# Nanobody variants against a uS7 domain-containing protein

The target is a small ribosomal subunit protein uS7 domain-containing protein, possibly just one domain of it: MEFVEEAFKIIEKKTKENPIKVFVKAIENAAPREEVVSIEYGGARYPKAVECAPQRRIDLALRYFVQGAYHSCFNKKKSFAESLAEEIINAYNLNKNSFAITKKLELERQADSAR

The starting binder is a 126-residue nanobody: EVQLVESGGGLVQAGDSLRLSCTASGRSVSTIVVAWFRQAPGKEREFVSVIDPRFEFTDYADSVRGRFSISADSAKNTVYLQMNSLKPEDTAVYYCAVIENIAHAIVDDEESYDHWGQGTQVTVSS

Predicted structure:
């Protein structure tokens, strides 16, 4: 909660935009539409592409924003809130430096291959 | 207020496994950031591993990556550190610690941690 409020202050300062607008667009950009699950058949495992439910898409985007923020602040001189703000801004701009954007593209490539 | 109690330490031989427990009270481990640090004799305390269950995040110091695994059990309000393929270099007092507010935290920096357990000794003989 508190770290989200701090990140939004940083987003507003850096982008000069409404941080809720930036955040919503970042989620839209980073939310995967499909993912791969493993199914077992005859003792072997096979990948299968499935559509992400709308709530799961949002949950995955948020999880990736936070995971990206952790990776960015670990062993680095950035606070978690600053790292989260950068991650959201990068996703908002479709910047491939975003962990969430990279992860979405990876998941969607895997789903494409499993069709 | 969060209180932490470590357990599961002991004397083992190189190559053995051991599981440490960090039981919390005052807060649910599923809502906070929990880490393990260790301090070998004559050395500074160093980061070992961290978990944030809210976002399915874990990470490890390079020296233990691939050998140690961190997990949480919300029903027991406990975080575990599974230590496999133990080496004499892993000999240390192991501490669990928590961050309640991560906004300004640097996750592998002990100064970011608000509450600490008393520690549990792990000794790995050759």
């Amino acid at each position: 909660m508190e770290f989200v409020e701090e990140a939004f202050k940083i987003i507003e300062k850096k982008t000069k935009e409404n941080p809720i607008k930036v955040f919503v667009k970042a989620i839209e950009n980073a939310a995967p539409r499909e993912e791969v699950v493993s199914i077992e058949y005859g003792g072997a495992r096979y990948p299968k592409a499935v559509e992400c439910a709308p709530q799961r898409r949002i949950d995955l985007a948020l999880r990736y924003f936070v995971q990206g923020a952790y990776h960015s602040c670990f062993n680095k001189k950035k606070s978690f809130a600053e790292s989260l703000a950068e991650e959201i801004i990068n996703a908002y701009n479709l910047n491939k430096n975003s962990f969430a954007i990279t992860k979405k593209l990876e998941l969607e490539r895997q789903a494409d291959s499993a069709r | 207020e969060v209180q932490l109690v470590e357990s599961g330490g002991g004397l083992v031989q190189a190559g053995d496994s051991l599981r440490l427990s960090c039981t919390a009270s005052g807060r649910s481990v599923s809502t906070i950031v929990v880490a393990w640090f260790r301090q070998a004799p004559g050395k500074e305390r160093e980061f070992v591993s961290v978990i944030d269950p809210r976002f399915e995040f874990t990470d490890y110091a390079d020296s233990v990556r691939g050998r140690f695994s961190i997990s949480a059990d919300s029903a027991k309000n406990t975080v575990y550190l599974q230590m496999n393929s133990l080496k004499p270099e892993d000999t240390a007092v192991y501490y669990c610690a928590v961050i309640e507010n991560i906004a300004h935290a640097i996750v592998d920096d002990e100064e970011s941690y608000d509450h600490w357990g008393q520690g549990t000794q792990v000794t790995v003989s050759s």

The site is largely helical, taking in the target's Phe3, Glu6 and the stretch from Arg63 to Cys73, then running through the loop at Phe74 and Asn75 to Phe80 and Ala81. The nanobody's CDR2 lies along target Arg63 to His71, while CDR3 spans from target Phe3 to Phe74 and makes backbone hydrogen bonds with Phe80 and Ala81.

All structures here are computed, and every binding outcome is a prediction drawn from them, not a measurement. Numbering is sequential along each chain, not an antibody scheme. Each variant mutates the baseline, the best nanobody so far.

1. R54Y and A103I alter Arg54 in CDR2, which grazes target Tyr70, and Ala103 in CDR3, which rests on target Phe3 and shares a backbone hydrogen bond with Ala81. Predicted affinity decreases sharply, and the starting design remains the baseline. No reliable pose emerges. A branched side chain may crowd the backbone pairing at 103, though Tyr54 could also contribute.

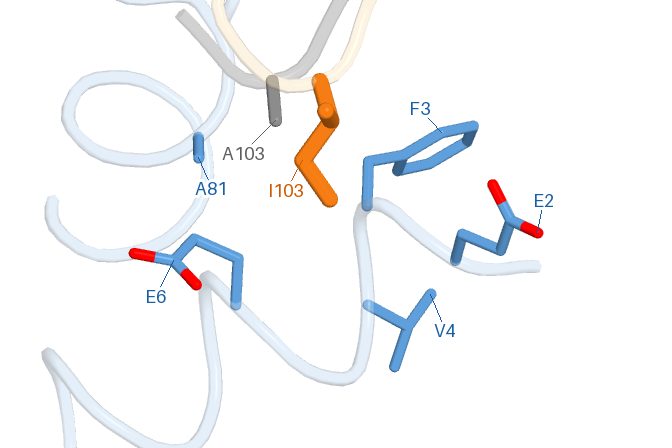
A103I beside target Phe3, Glu6 and Ala81, with the old side chain gray, the new one orange and target residues blue. In every panel, a dashed line is a polar contact in that particular model; some don't hold up in repeat predictions, and the text doesn't count them.

2. D52F, F55Y, A103W and D108E come together. Asp52 hydrogen-bonds to target Tyr70, Phe55 lies against target Phe3 and Val66, Ala103 touches Phe3, and Asp108 contacts the target's Phe74 and Asn75 backbone. The variant scores far below the baseline and is dropped. Its placement is uncertain, but phenylalanine cannot make Asp52's hydrogen bond, and tryptophan probably needs more room than 103 offers.

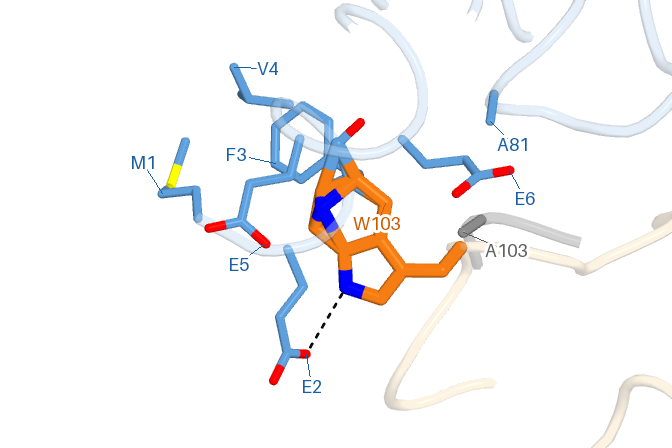
A103W with target residues Met1 to Glu6 and Ala81.

3. F55Y, I102L and A103S change three residues touching target Phe3, with Ile102 also meeting Phe80. A105G changes one whose backbone bonds to target Phe80. The result is a large predicted loss, so none is kept. There is no dependable structure to inspect, although reshaping the hydrophobic contacts at 55 and 102 together may spoil the fit around Phe3.

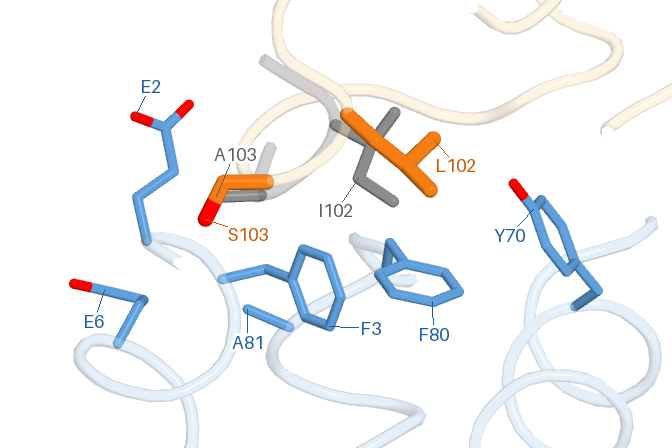
A103S and I102L near target Phe3, Tyr70, Phe80 and Ala81.

4. E56R reverses the charge of Glu56, which forms a salt bridge with target Arg63, and N101L replaces an asparagine that brushes target Glu2. This is a poorer predicted binder, and the baseline stands. The pose is unresolved, but setting arginine against arginine would plausibly turn attraction into repulsion.

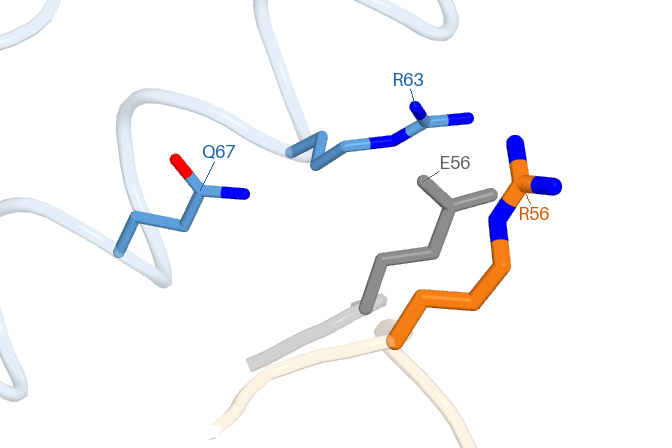
E56R with target Arg63 and Gln67.

5. N101D and I106T change two lightly engaged CDR3 residues: Asn101 near target Glu2, and Ile106 near target Cys73, Lys76 and Lys78. Predicted affinity increases, making this the new baseline. Thr106 sits against target Phe74 and hydrogen-bonds to the Lys78 backbone, while Asp101 has no persistent contact. Ile102 also reaches target Tyr70, and His104 leaves target Glu6. The threonine hydroxyl is the likelier cause, since it can pair with exposed loop backbone as isoleucine cannot.

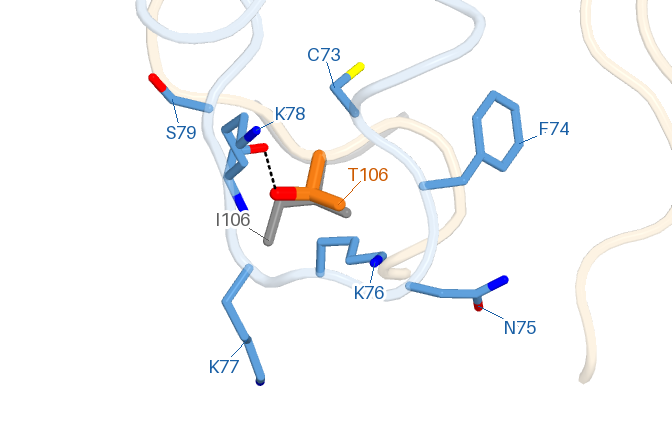
I106T beside the target segment from Cys73 to Ser79.

6. F55Y, A103S, T106V and E111D are next. Phe55 now touches target Phe3, Arg63 and Val66, Ala103 rests on Phe3, Thr106 bonds to the target's Lys78 backbone, and Glu111 has no regular partner. The variant scores below the baseline and is set aside. Tyr55 loses Phe3 and Arg63, and Val106, shaped like threonine but lacking its hydroxyl, loses the hydrogen bond. Ser103 keeps alanine's contacts, so suspicion falls on 55 and 106.

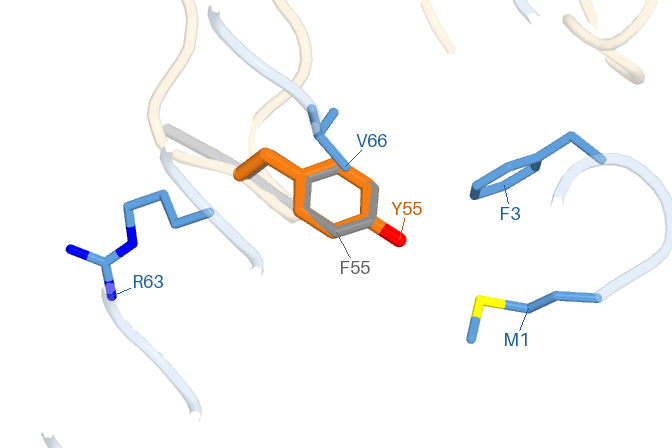
F55Y among target Met1, Phe3, Arg63 and Val66.

7. T106F and D108H replace two residues that touch target Phe74 and bond to the target backbone, at Lys78 and Asn75 respectively. A predicted loss follows, leaving the baseline unchanged. Phe106 lies against target Lys77 to Ser79 and His108 still meets Phe74, but both hydrogen bonds disappear, and the binder's Asp59 and Val107 lose Phe74. Rings seem a poor substitute for small polar groups here.

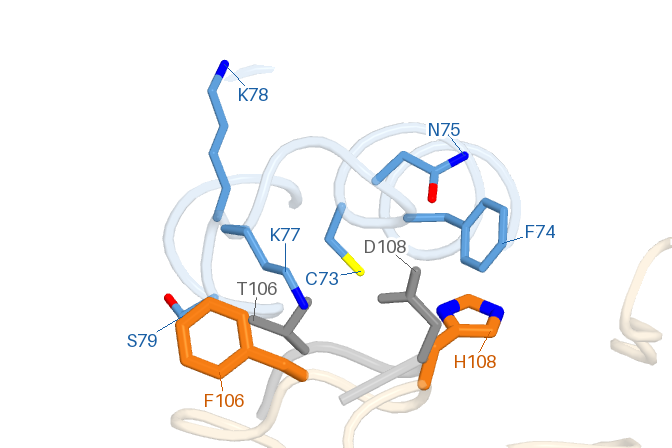
T106F and D108H along the target's Cys73 to Ser79 segment.

8. D52N neutralizes the partner of target Tyr70, and F55L removes the ring lying on target Phe3, Arg63 and Val66. Predicted affinity decreases greatly, and both are discarded. No convincing complex forms. Asparagine may accept the tyrosine's hydrogen bond less well, or leucine may cover too little surface.

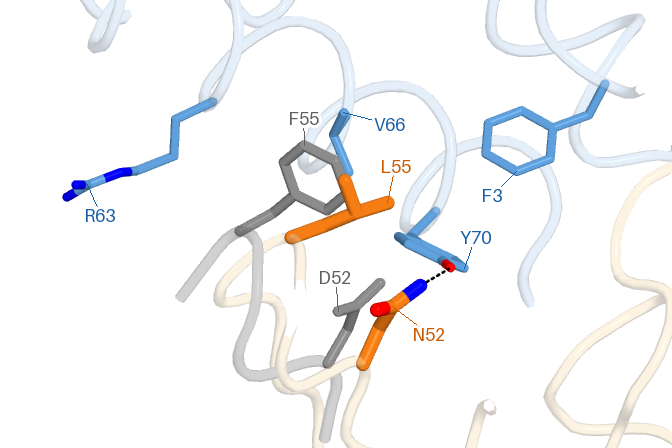
F55L and D52N with target Phe3, Arg63, Val66 and Tyr70.

9. F55L, again removing the ring by target Phe3, is paired with T106D at the residue bonded to the target's Lys78 backbone. This variant scores far below the baseline and is not kept. It too lacks a trustworthy pose. The shared leucine is suspect, but aspartate also cannot donate a hydrogen bond as threonine can.

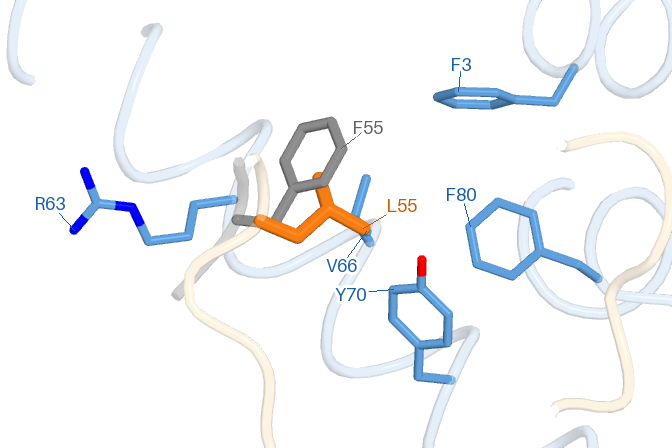
F55L laid onto the earlier design's pose, with target Phe3, Arg63, Val66, Tyr70 and Phe80.

10. V50F, D59R, I102V and A103F span both loops. Val50 has no stable contact, Asp59 touches target Phe74, and Ile102 and Ala103 flank target Phe3. Predicted affinity decreases, so the baseline holds. The nanobody shifts: Phe50 meets target Ile39, Arg59 meets target Tyr41, and Phe103 meets target Val37 and Arg56. The hydrogen bonds from Thr106 and Asp108 are gone, suggesting that the added bulk does not fit the original site.

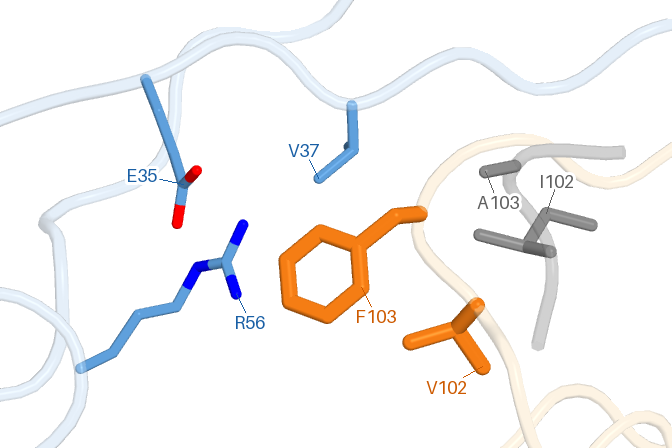
A103F and I102V near target Glu35, Val37 and Arg56, with the old binder laid onto the new pose.

11. V34I alters a CDR1 residue with no steady contact, while F55Y and T106I revisit the partners of target Phe3 and Lys78. The variant is a poorer predicted binder and goes no further. Ile34 stays unengaged, Tyr55 again loses Phe3 and Arg63, and Ile106 touches target Lys77 and Lys78 without hydrogen bonding. As in variant 6, a hydroxyl appears unwelcome at 55 and useful at 106.

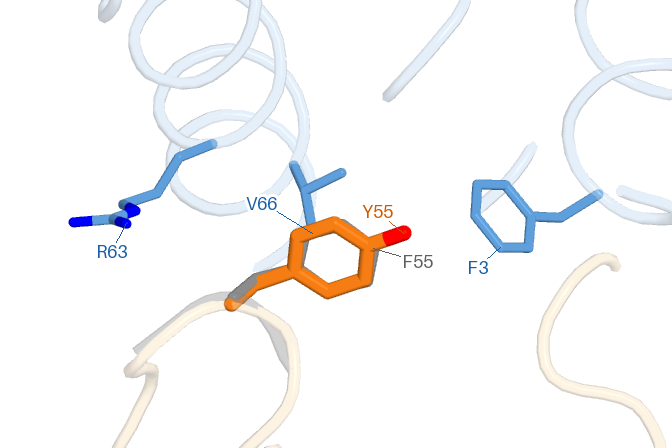
F55Y with target Phe3, Arg63 and Val66.

12. A103P and V107Y change residues whose backbones bond to target Ala81 and Cys73 respectively; Val107 also nestles against target Tyr70 and Phe74. The predicted loss is large, and neither is retained. The binding mode is undefined. Proline lacks an amide hydrogen and constrains the backbone, while tyrosine may overfill valine's space.

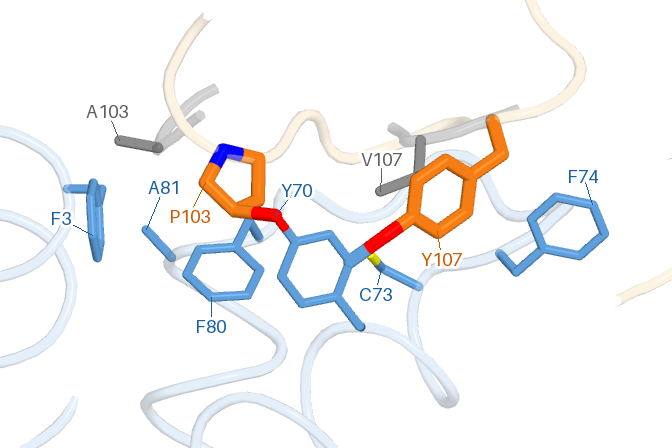
V107Y and A103P with target Phe3, Tyr70, Cys73, Phe74 and Ala81.

13. P53W, F57Y, A103S and D108N are combined. Pro53 has no lasting contact, Phe57 lies on target Gln67, Tyr70 and His71, Ala103 on target Phe3, and Asp108 against target Phe74 and Asn75. The variant scores above the baseline and replaces it. Ser103 adds a hydrogen bond to the Phe3 backbone, and Asn108 bonds to both the backbone and side chain of Asn75. Tyr57 keeps Tyr70 and His71, Trp53 stays unengaged, and His104 regains target Glu6. The added hydrogen bonds may outweigh some lost packing at 106 and 107, though no mutation is isolated and Ser103 also appeared in two losing variants.

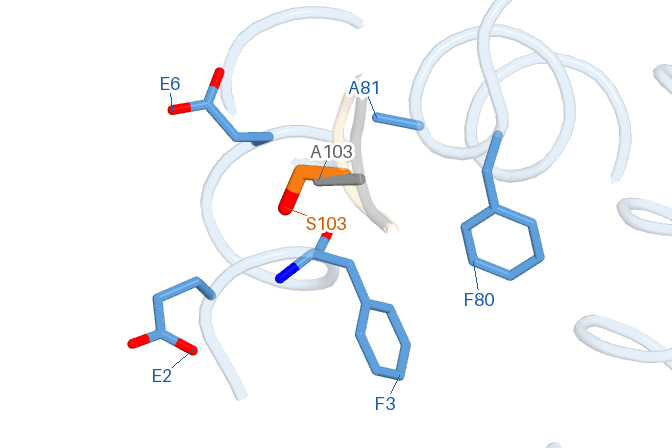
A103S beside target Phe3, Glu6, Phe80 and Ala81.

14. I32V, H104N and A105G shrink three side chains. Ile32 has no consistent contact, His104 touches target Glu6, and Ala105 bonds through its backbone to target Phe80. Predicted affinity increases, and this becomes the baseline. Val32 remains unengaged, Asn104 only skims target Glu6 and Ser79, and Gly105 preserves the backbone bond. These contacts do not explain the gain.

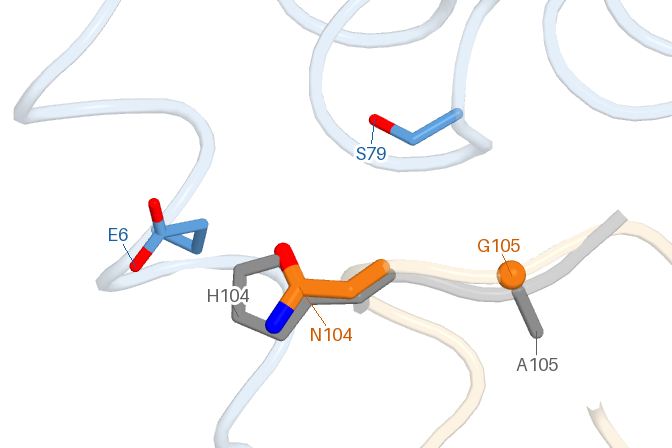
A105G and H104N near target Glu6 and Ser79.

15. D52P and E56R replace the acidic partners of target Tyr70 and Arg63. The variant is a much poorer predicted binder and is dropped. It cannot be placed with confidence, which would fit the removal of both a hydrogen bond and a salt bridge.

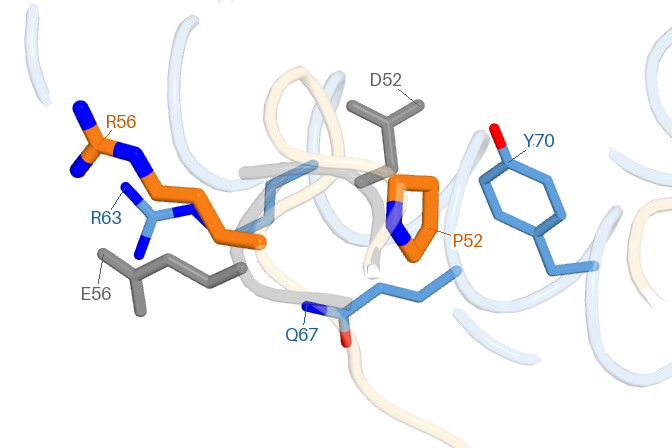
E56R and D52P laid onto the earlier design's pose, with target Arg63, Gln67 and Tyr70.

16. D52Y again replaces the partner of target Tyr70, while R54K changes a residue now just reaching target Met1 and Phe3. Predicted affinity decreases steeply, so the baseline stays. No reliable pose is found. Because R54K is conservative and peripheral, exchanging a short carboxylate for a ring at 52 is the likelier problem.

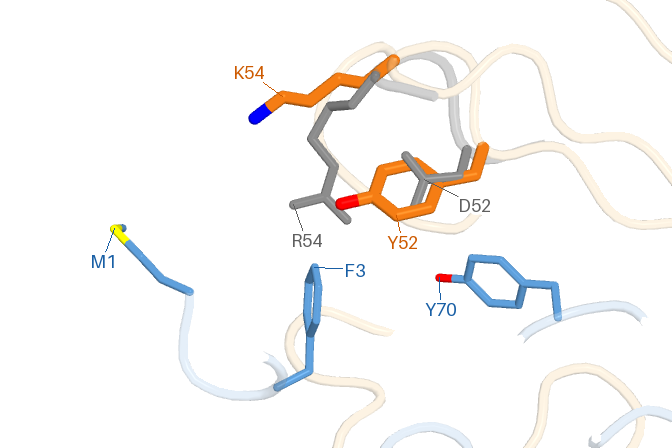
D52Y and R54K with target Met1, Phe3 and Tyr70.

17. Y57D removes the ring lying on target Tyr70 and His71, and D101L replaces an aspartate now close to the like-charged target Glu2. The outcome is a large predicted loss, and neither carries forward. The pose is uncertain. Any relief of repulsion may be outweighed by lost aromatic packing, though Leu101 also featured in variant 4 and could itself be unfavorable.

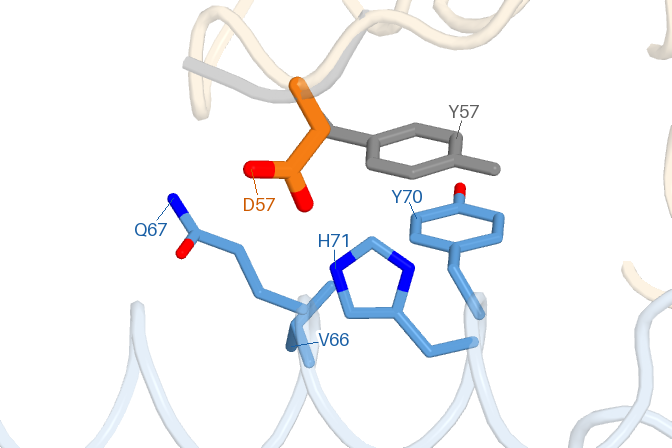
Y57D laid onto the earlier design's pose, with target Val66, Gln67, Tyr70 and His71.

18. Y57R, I102T, S103Y and N104D alter Tyr57 on target Tyr70 and His71, Ile102 on target Phe3 and Phe80, Ser103 at the Phe3 backbone, and Asn104 near target Glu6. The variant scores far below the baseline and is discarded. No dependable complex results. Lost hydrophobic packing at 57 and 102, crowding at 103 and an acid near Glu6 could all contribute.

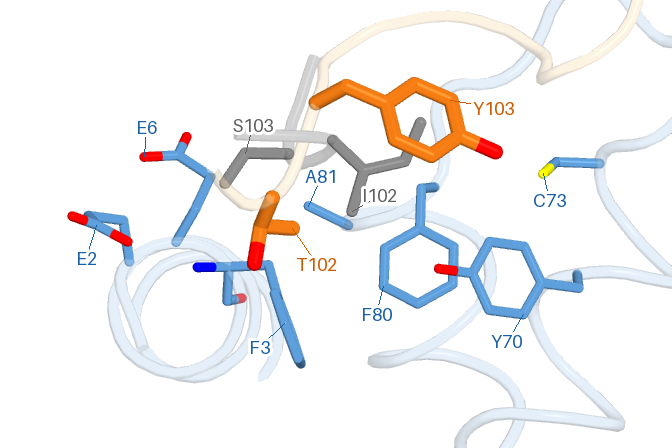
S103Y and I102T laid onto the earlier design's pose, near target Phe3, Glu6, Phe80 and Ala81.

The best design is variant 14, a far better predicted binder than the start, with a confidently modelled interface. It carries I32V, P53W, F57Y, N101D, A103S, H104N, A105G, I106T and D108N: EVQLVESGGGLVQAGDSLRLSCTASGRSVSTVVVAWFRQAPGKEREFVSVIDWRFEYTDYADSVRGRFSISADSAKNTVYLQMNSLKPEDTAVYYCAVIEDISNGTVNDEESYDHWGQGTQVTVSS

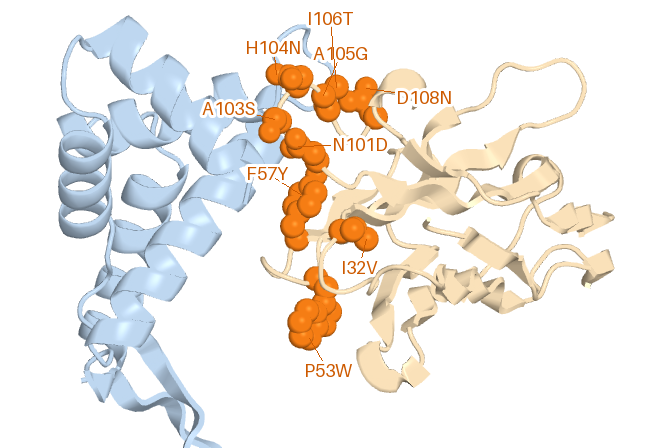
The final complex, with the target pale blue, the binder pale orange and side chains that differ from the start as orange spheres.

For this target, the predictions favor hydrophobic packing supported by short polar side chains, although mutations always came in groups, so each preference is an inference. In CDR2, they favor Asp52 for target Tyr70, Glu56 for target Arg63, phenylalanine at 55 against target Phe3 and Val66, and an aromatic ring at 57 over target Tyr70 and His71. The binder's Ile102 covers target Phe3 and Phe80, while its Val107 and framework Phe47 meet target Phe74.

In CDR3, small residues at 103 and 105 suit the backbone pairing with target Ala81 and Phe80. Threonine is favored at 106, where it bonds to the target backbone (at Cys73 in the final model), and asparagine at 108, facing target Asn75. The predictions argue against bulk or proline at 103, replacing Asp52 or Phe55, a positive charge at 56, a charged residue at 57, and giving up the hydrogen bonds at 106 and 108.